The target is a DUF768 domain-containing protein from Acetobacteraceae: MTGEDIDEWLDSWIEAHHQNWGEPSQAVAACLADAEKSGISPRDLNDAANGDLETYLQEEAEAIAEASDEAPEGF

The starting binder is an antibody Fv, with its heavy (H:) and light (L:) chains each numbered sequentially: VH: QVQLVQSGAEVKKPGSSVKVSCKASGGTLTNVYIHWVRQAPGQGLEWMGEILPPIDWTDYNQRFKGRVTITADESTSTAYMELSSLRSEDTAVYYCARSLLLTPAPYADIWGQGTLVTVSS VL: DIVMTQTPLSLSVTPGQPASISCRSSQSLVFSNGVNALHWYLQKPGQSPQLLIYEASNRASGVPDRFSGSGSGTDFTLKISRVEAEDVGVYYCMQTFSSPLTFGQGTKLEIK

The predicted pose of the binder on its target:
């Protein structure tokens, strides 16, 4: 799976889950578990998230909230 | 300070199994890998596998697939490595080591003291 | 499997002299964010391995500044600017880029 494929997977996952992912640590665990089911290792997922998946998810949720009428749950 | 404290030395017969424990003291197994690495007498280091305890994700060196099982109990902050069908060449010091998950290139920063496993008839 | 090749396998060094250890990988160890997944460990006699250098060039906490790491991609170097008696042991490079994680063969450093 290429880095671009993982980036696309991660973007799609965030879009699908940002409203319901709860606390940041729970979001990280859920993302890792779903990525594993898609054949994406924890190392490769974290690499796609610039080495800090938790911060990446938080920043993406904030960006979505600023661009839309909807705010993510837990953020 | 986080420390990894391993169970004591063991003497085993060929064909048996061994289960080595690795307890994290002063910390938890949250967002860390626990690795198992062995070192035969006079030899180098050999990675056996790892576990990511929060999601029970494991990855094994193919050399050991089928004989090694790595587990963790988050409630006791303890990881375990079980090696079955022991042979004399499995005589080694077995180390556990921790790496932080949320770094770009997880590196083992804390190591247990090692557990000598001797396999002899 | 990524093969890690260390040279030399043994060094005998006069105290105060520099030492240099090479580690070469069979494929690139650089992640998309530019970080090299190559780390250096020292195993002193009778002890567990201890981290010296992480991500090719960063010294771990408590490691003297006479230790430095450099390199990127497939070729990496650990340097000790002035070897001291306490530096005796076996040095290992380790890659954490892909499974299985692998070590170099080790470089034994002795004092002449």
């Amino acid at each position: 799976m290429t880095g671009e494929d993982i980036d696309e997977w991660l973007d799609s996952w965030i879009e699908a889950h940002h409203q319901n992912w709860g606390e940041p640590s729970q979001a990280v665990a859920a993302c890792l578990a779903d990525a594993e089911k898609s054949g994406i290792s924890p190392r490769d997922l974290n690499d796609a998230a610039n080495g800090d998946l938790e911060t990446y998810l938080q920043e993406e949720a904030e960006a979505i909230a600023e661009a839309s009428d909807e705010a993510p749950e837990g953020f | 300070q986080v420390q990894l404290v391993q169970s004591g030395a063991e003497v085993k017969k060929p064909g048996s199994s061994v289960k080595v424990s690795c307890k994290a003291s002063g910390g938890t197994l949250t967002n860390v890998y626990i690795h198992w690495v062995r070192q035969a007498p006079g030899q180098g280091l050999e990675w056996m596998g790892e576990i990511l305890p929060p999601i029970d994700w494991t990855d094994y060196n193919q050399r050991f697939k089928g004989r090694v099982t790595i587990t963790a109990d988050e409630s006791t902050s303890t990881a375990y490595m079980e090696l079955s069908s022991l042979r004399s060449e499995d005589t080694a010091v077995y180390y556990c080591a921790r790496s932080l998950l949320l770094t770009p290139a997880p590196y083992a920063d804390i190591w247990g003291q090692g557990t000598l496993v001797t396999v002899s008839s | 499997d990524i093969v890690m090749t260390q040279t030399p396998l043994s060094l005998s060094v006069t105290p105060g002299q520099p030492a240099s250890i090479s580690c070469r990988s069979s494929q690139s160890l650089v992640f998309s964010n530019g970080v090299n997944a190559l780390h250096w460990y020292l195993q002193k006699p009778g002890q567990s391995p201890q981290l010296l250098i992480y991500e090719a060039s960063n010294r771990a906490s408590g490691v003297p500044d006479r230790f430095s790491g450099s390199g990127s991609g497939t070729d990496f170097t650990l340097k000790i600017s002035r070897v001291e008696a306490e530096d005796v042991g076996v040095y290992y490079c380790m890659q954490t880029f892909s499974s299985p994680l692998t070590f170099g063969q080790g470089t034994k450093l002795e004092i002449k």

All structures and binding effects described here are predicted by a model, and none has been measured.

What happens when L:S32F and L:T96S are made together? The mutant comes out behind the start in the prediction. L:S32, in CDR-L1, hydrogen-bonds to target D47 through both backbone and side chain, while L:T96, in CDR-L3, only grazes target R43. Phenylalanine cannot make serine's side-chain bond, but the mutant has no reliable placement on the target, and neither change can be blamed alone.

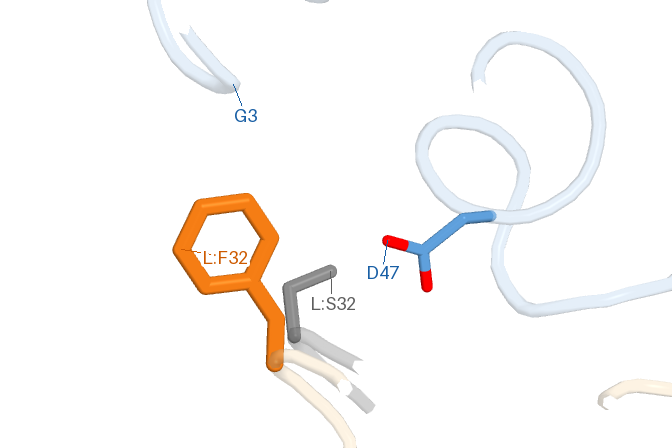
L:S32F overlaid on the earlier pose near target G3 and D47, with the old side chain gray, the new one orange and target residues blue. Here and below, any dashes link polar atoms that lie close in one sampled model; a bond that most other predictions lack is treated as absent in the text.

How does L:L101S, in CDR-L3, fare? It is predicted to be harmful. The leucine rests against target R43, and with serine the model cannot settle on a binding position. Arginine has a long hydrocarbon stem, which a small polar side chain probably covers poorly.

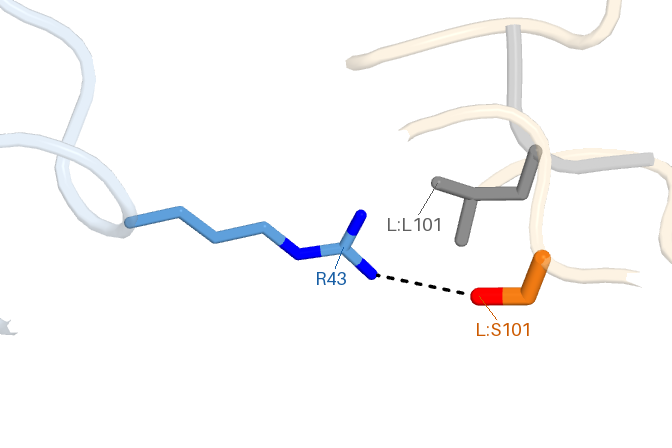
L:L101S beside target R43.

What does removing a methyl group, through H:T103S, do? This mutant falls behind in the prediction. The CDR-H3 threonine hydrogen-bonds to target N46 through its backbone, which serine could also do, yet the complex becomes uncertain. The contact does not explain this, though threonine's branched side chain may help shape the loop.

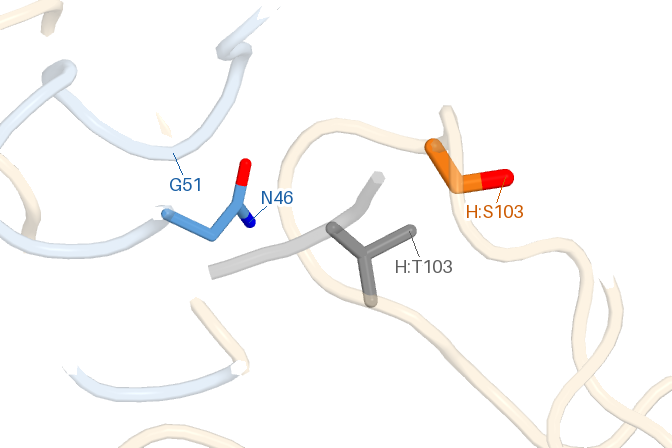
H:T103S with target N46 and G51.

And H:P106S, further along the same loop? The prediction puts it behind the start. The proline has no lasting contact with the target, but the serine mutant cannot be placed with confidence. Since proline restricts the backbone, it may hold CDR-H3 in a shape that suits its neighbors.

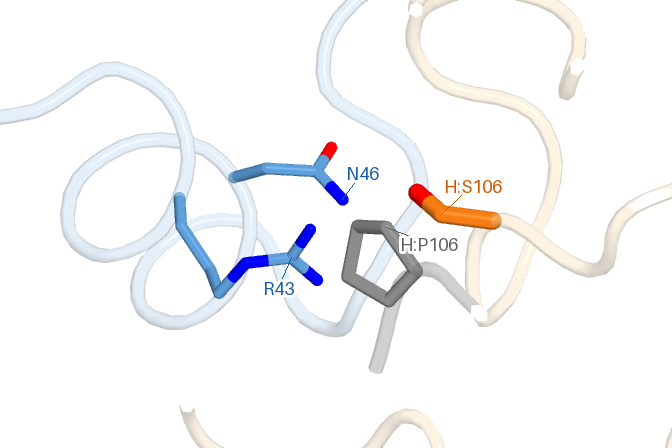
H:P106S with target R43 and N46.

What if H:T103N is paired with L:F97Y? Together they are predicted to be harmful. Beforehand, the backbone of H:T103 bonds to target N46, and L:F97 in CDR-L3 brushes target R43; afterward, no dependable arrangement emerges. Asparagine, like serine, lacks threonine's branch next to the backbone, although the light-chain change could equally be responsible.

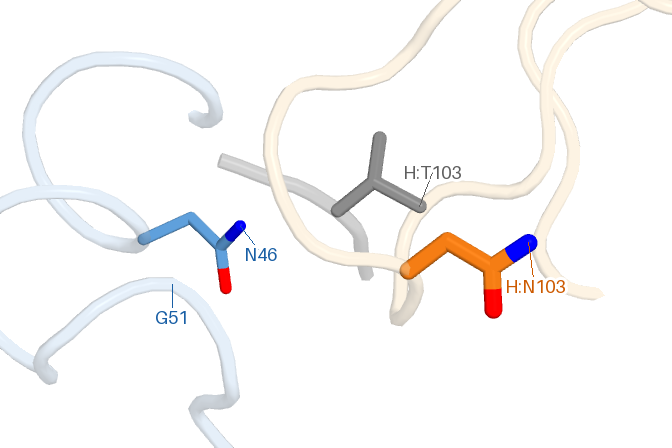
H:T103N near target N46 and G51.

How do H:E50Q and H:I55Y, both in CDR-H2, compare with the start? They come out behind in the prediction. H:E50 forms a salt bridge with target R43, and H:I55 lies against L32 and A33 on a target helix. The mutant's contacts are too uncertain to read. Glutamine gives up the charge and tyrosine may crowd the helix, but their effects cannot be separated.

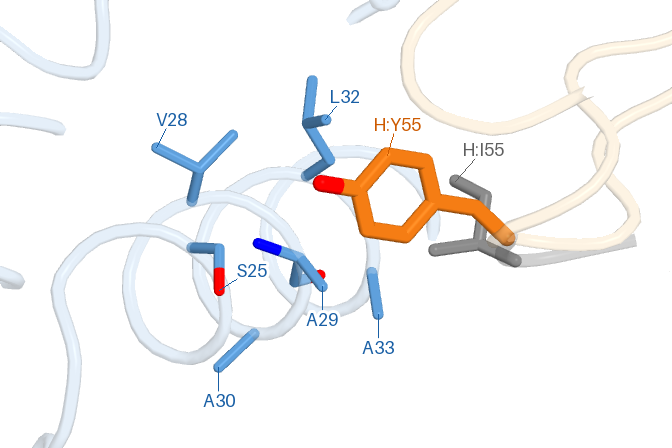
H:I55Y overlaid on the earlier pose, near target A29, L32 and A33.

Does L:N33S make a difference? It is predicted to be harmless, finishing about level, so the start remains the running best. This CDR-L1 asparagine only skims target D47, N50 and G51. Serine sits against N50 and bonds to D47 through its backbone, but these closer contacts bring no clear advantage.

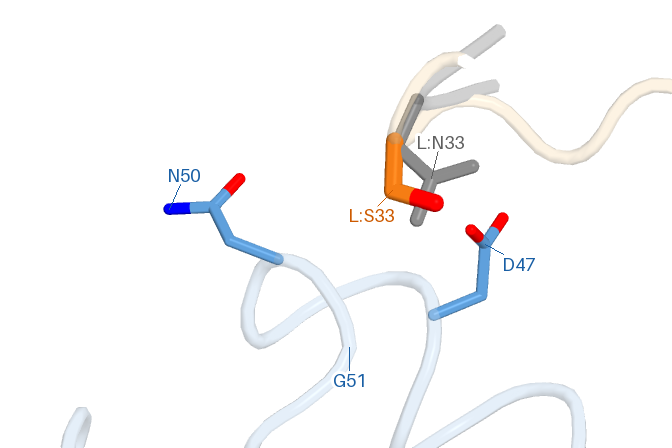
L:N33S among target D47, N50 and G51.

What comes of placing a charge in CDR-H3 with H:L101R? The change is predicted to be harmful. The leucine touches target L32 while its backbone bonds to target N46, and the arginine mutant finds no convincing position. A charged group is probably costly to bury against that nonpolar surface.

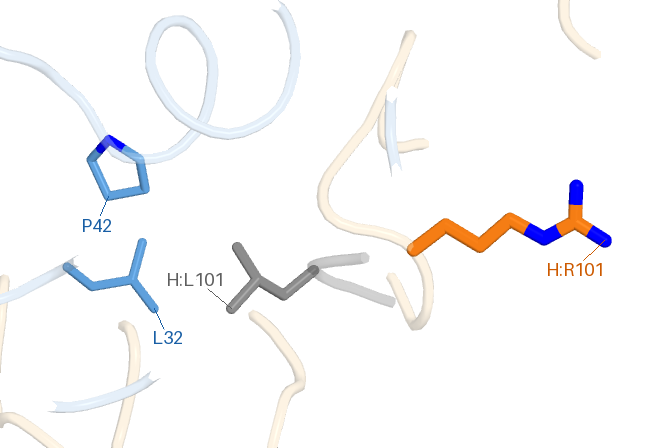
H:L101R overlaid on the earlier pose, beside target L32 and P42.

Where does L:F31Y, in CDR-L1, land? It lands behind the start in the prediction. The phenylalanine lies against target D47, and with tyrosine the binding geometry is unresolved. One possibility is that the added hydroxyl lengthens a side chain in a place with little room to spare.

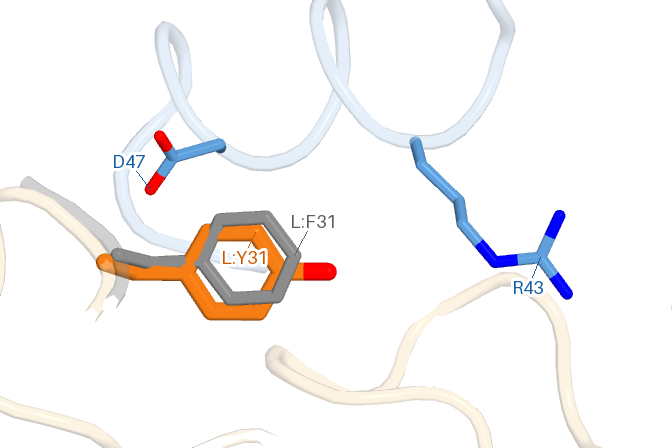
L:F31Y overlaid on the earlier pose, near target R43 and D47.

What about exchanging one isomer for another, with H:I55L? This is predicted to be harmful. Isoleucine fits against target L32 and A33, whereas the leucine mutant yields no trustworthy complex. The two are alike in size and hydrophobicity, so the position of the branch probably matters.

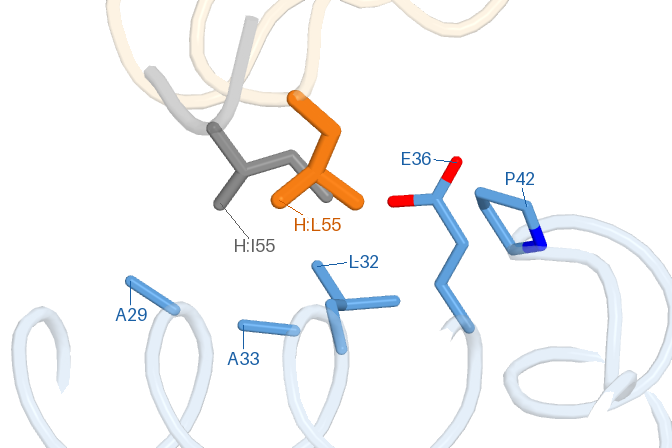
H:I55L with target A29, L32, A33, E36 and P42.

What does L:F31L do? It comes out far ahead in the prediction and becomes the running best. Leucine rests on target D47 as phenylalanine did, and elsewhere H:Y33 gains a hydrogen bond to the backbone of target R43. Taken with the tyrosine result, this suggests that a smaller nonpolar side chain lets the interface seat better than a ring does.

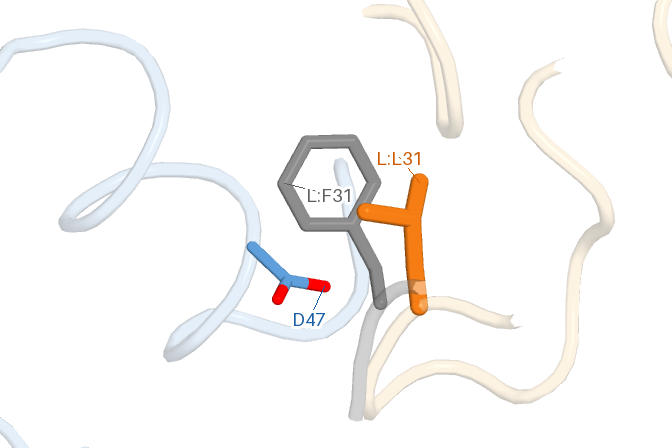
L:F31L beside target D47.

With L:F31L carried forward, how does L:N33T fare? It is predicted to be helpful, and joins the running best. In this background the asparagine hydrogen-bonds to target D47 and leans on target N50. Threonine keeps only the N50 contact, and L:S32 also loses its backbone bond to D47. The contacts therefore do not explain the gain; threonine may favor a useful loop shape.

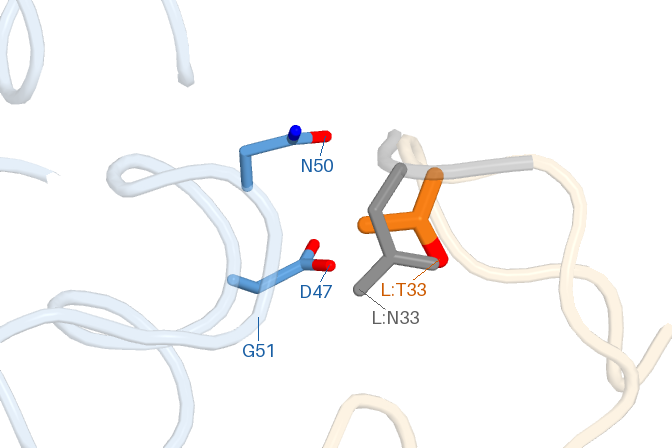
L:N33T with target D47, N50 and G51.

How does the flexible side chain of H:I55M do? The prediction leaves it far behind the running best. Isoleucine now touches target A29, L32 and A33, and methionine loses A29. Target P42 also loses its contact with H:Y33 and gains one with H:L101. As with leucine, the lack of a branch at the beta carbon may spoil the fit against the helix.

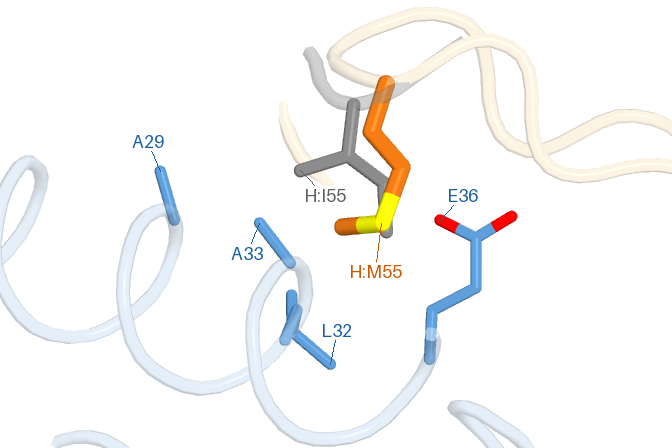
H:I55M near target A29, L32, A33 and E36.

What if H:I55V and H:L101F come together? The pair is predicted to be harmless, about even with the running best, and is not kept. Valine retains target A29 and L32 but loses A33. Phenylalanine preserves the contact with target L32 and the backbone bond to N46, and adds packing against P42 and N46. Elsewhere H:L102 reaches target E54, while H:Y33 leaves P42. Valine is still beta-branched and phenylalanine still nonpolar, so both may be tolerated, or their effects may cancel.

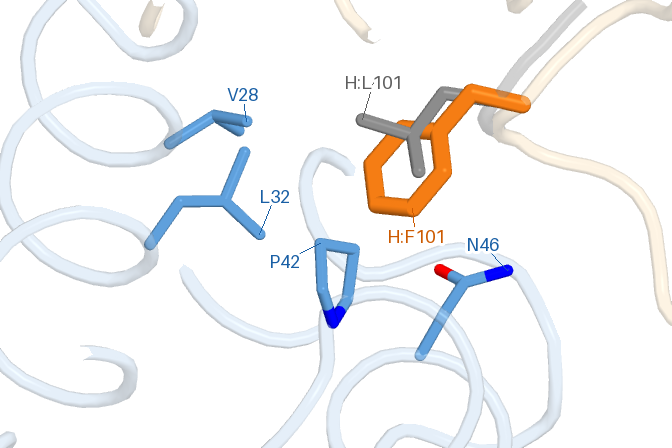
H:L101F among target V28, L32, P42 and N46.

What follows from combining H:P54L with L:S32Y? The mutant comes out ahead in the prediction, and both changes are carried forward. In CDR-H2, the proline makes no consistent contact, whereas leucine reaches target A29. Tyrosine trades serine's hydrogen bond to target D47 for a backbone one, lies across target G3, E4, D7 and A48, and hydrogen-bonds to D7. Next door, L:T33 now presses against D47 and bonds to it through backbone and side chain. The wider footprint plausibly helps, but neither change can take the credit alone. The earlier phenylalanine at L:32 lacked tyrosine's hydroxyl, though it also came with a different partner change and background.

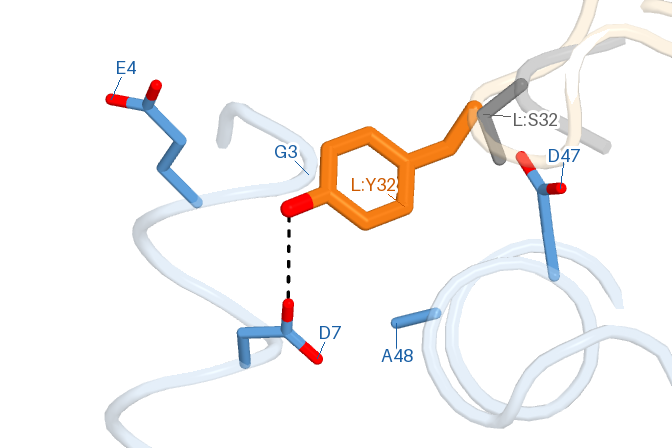
L:S32Y with target G3, E4, D7, D47 and A48.

What is the effect of H:L102Y, in CDR-H3? It is predicted to be harmful, so the leucine stays. Leucine sits against target L53, while tyrosine meets target V28, D52 and E54 instead. Exchanging a nonpolar partner for largely acidic surroundings may be a poor trade, even though the ring touches more residues.

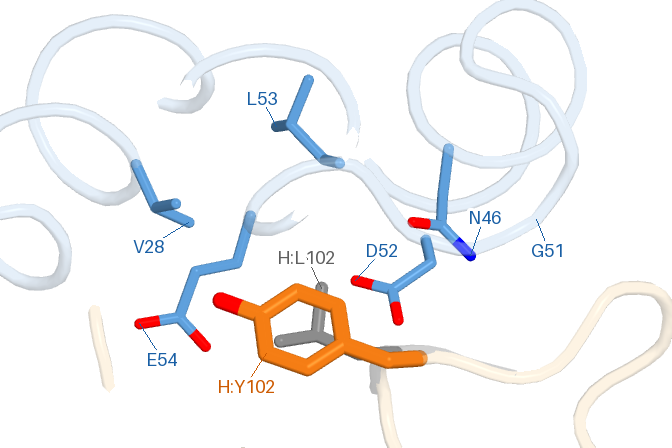
H:L102Y near target V28, D52, L53 and E54.

The best design overall carries H:P54L, L:F31L, L:S32Y and L:N33T. It comes out far ahead of the start in the prediction, with a confidently modelled interface.

Its sequence is: VH: QVQLVQSGAEVKKPGSSVKVSCKASGGTLTNVYIHWVRQAPGQGLEWMGEILPLIDWTDYNQRFKGRVTITADESTSTAYMELSSLRSEDTAVYYCARSLLLTPAPYADIWGQGTLVTVSS VL: DIVMTQTPLSLSVTPGQPASISCRSSQSLVLYTGVNALHWYLQKPGQSPQLLIYEASNRASGVPDRFSGSGSGTDFTLKISRVEAEDVGVYYCMQTFSSPLTFGQGTKLEIK

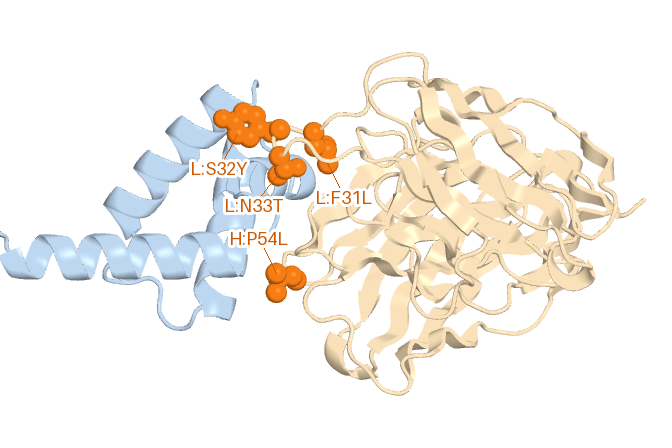
The whole final complex, with the target pale blue, the binder pale orange and the side chains that differ from the start as orange spheres.

So what does this target want from a binder? Around target P42 and R43, the predictions favor an acid at H:50 for the salt bridge, surrounded by the packing of H:Y33, H:L52, H:W57 and L:L101. Along the target helix bearing A29, L32 and A33, they favor a beta-branched nonpolar residue at H:55, with isoleucine the best supported. In CDR-H3, the backbones of H:L101 and H:T103 hold target N46, and the preferred side chains are a nonpolar one at H:101, leucine at H:102 against target L53, threonine at H:103 and proline at H:106.

Around target D47 and N50, the predictions favor leucine at L:31 and threonine at L:33. Tyrosine at L:32, reaching target D7, and leucine at H:54, reaching target A29, are supported as a pair.

They disfavor an aromatic ring at L:31, tyrosine at H:102, leucine or methionine at H:55, arginine at H:101, and serine at L:101, H:103 or H:106. Several of these look conservative on paper, so in these models a side chain's shape deserves as much attention as its chemical class.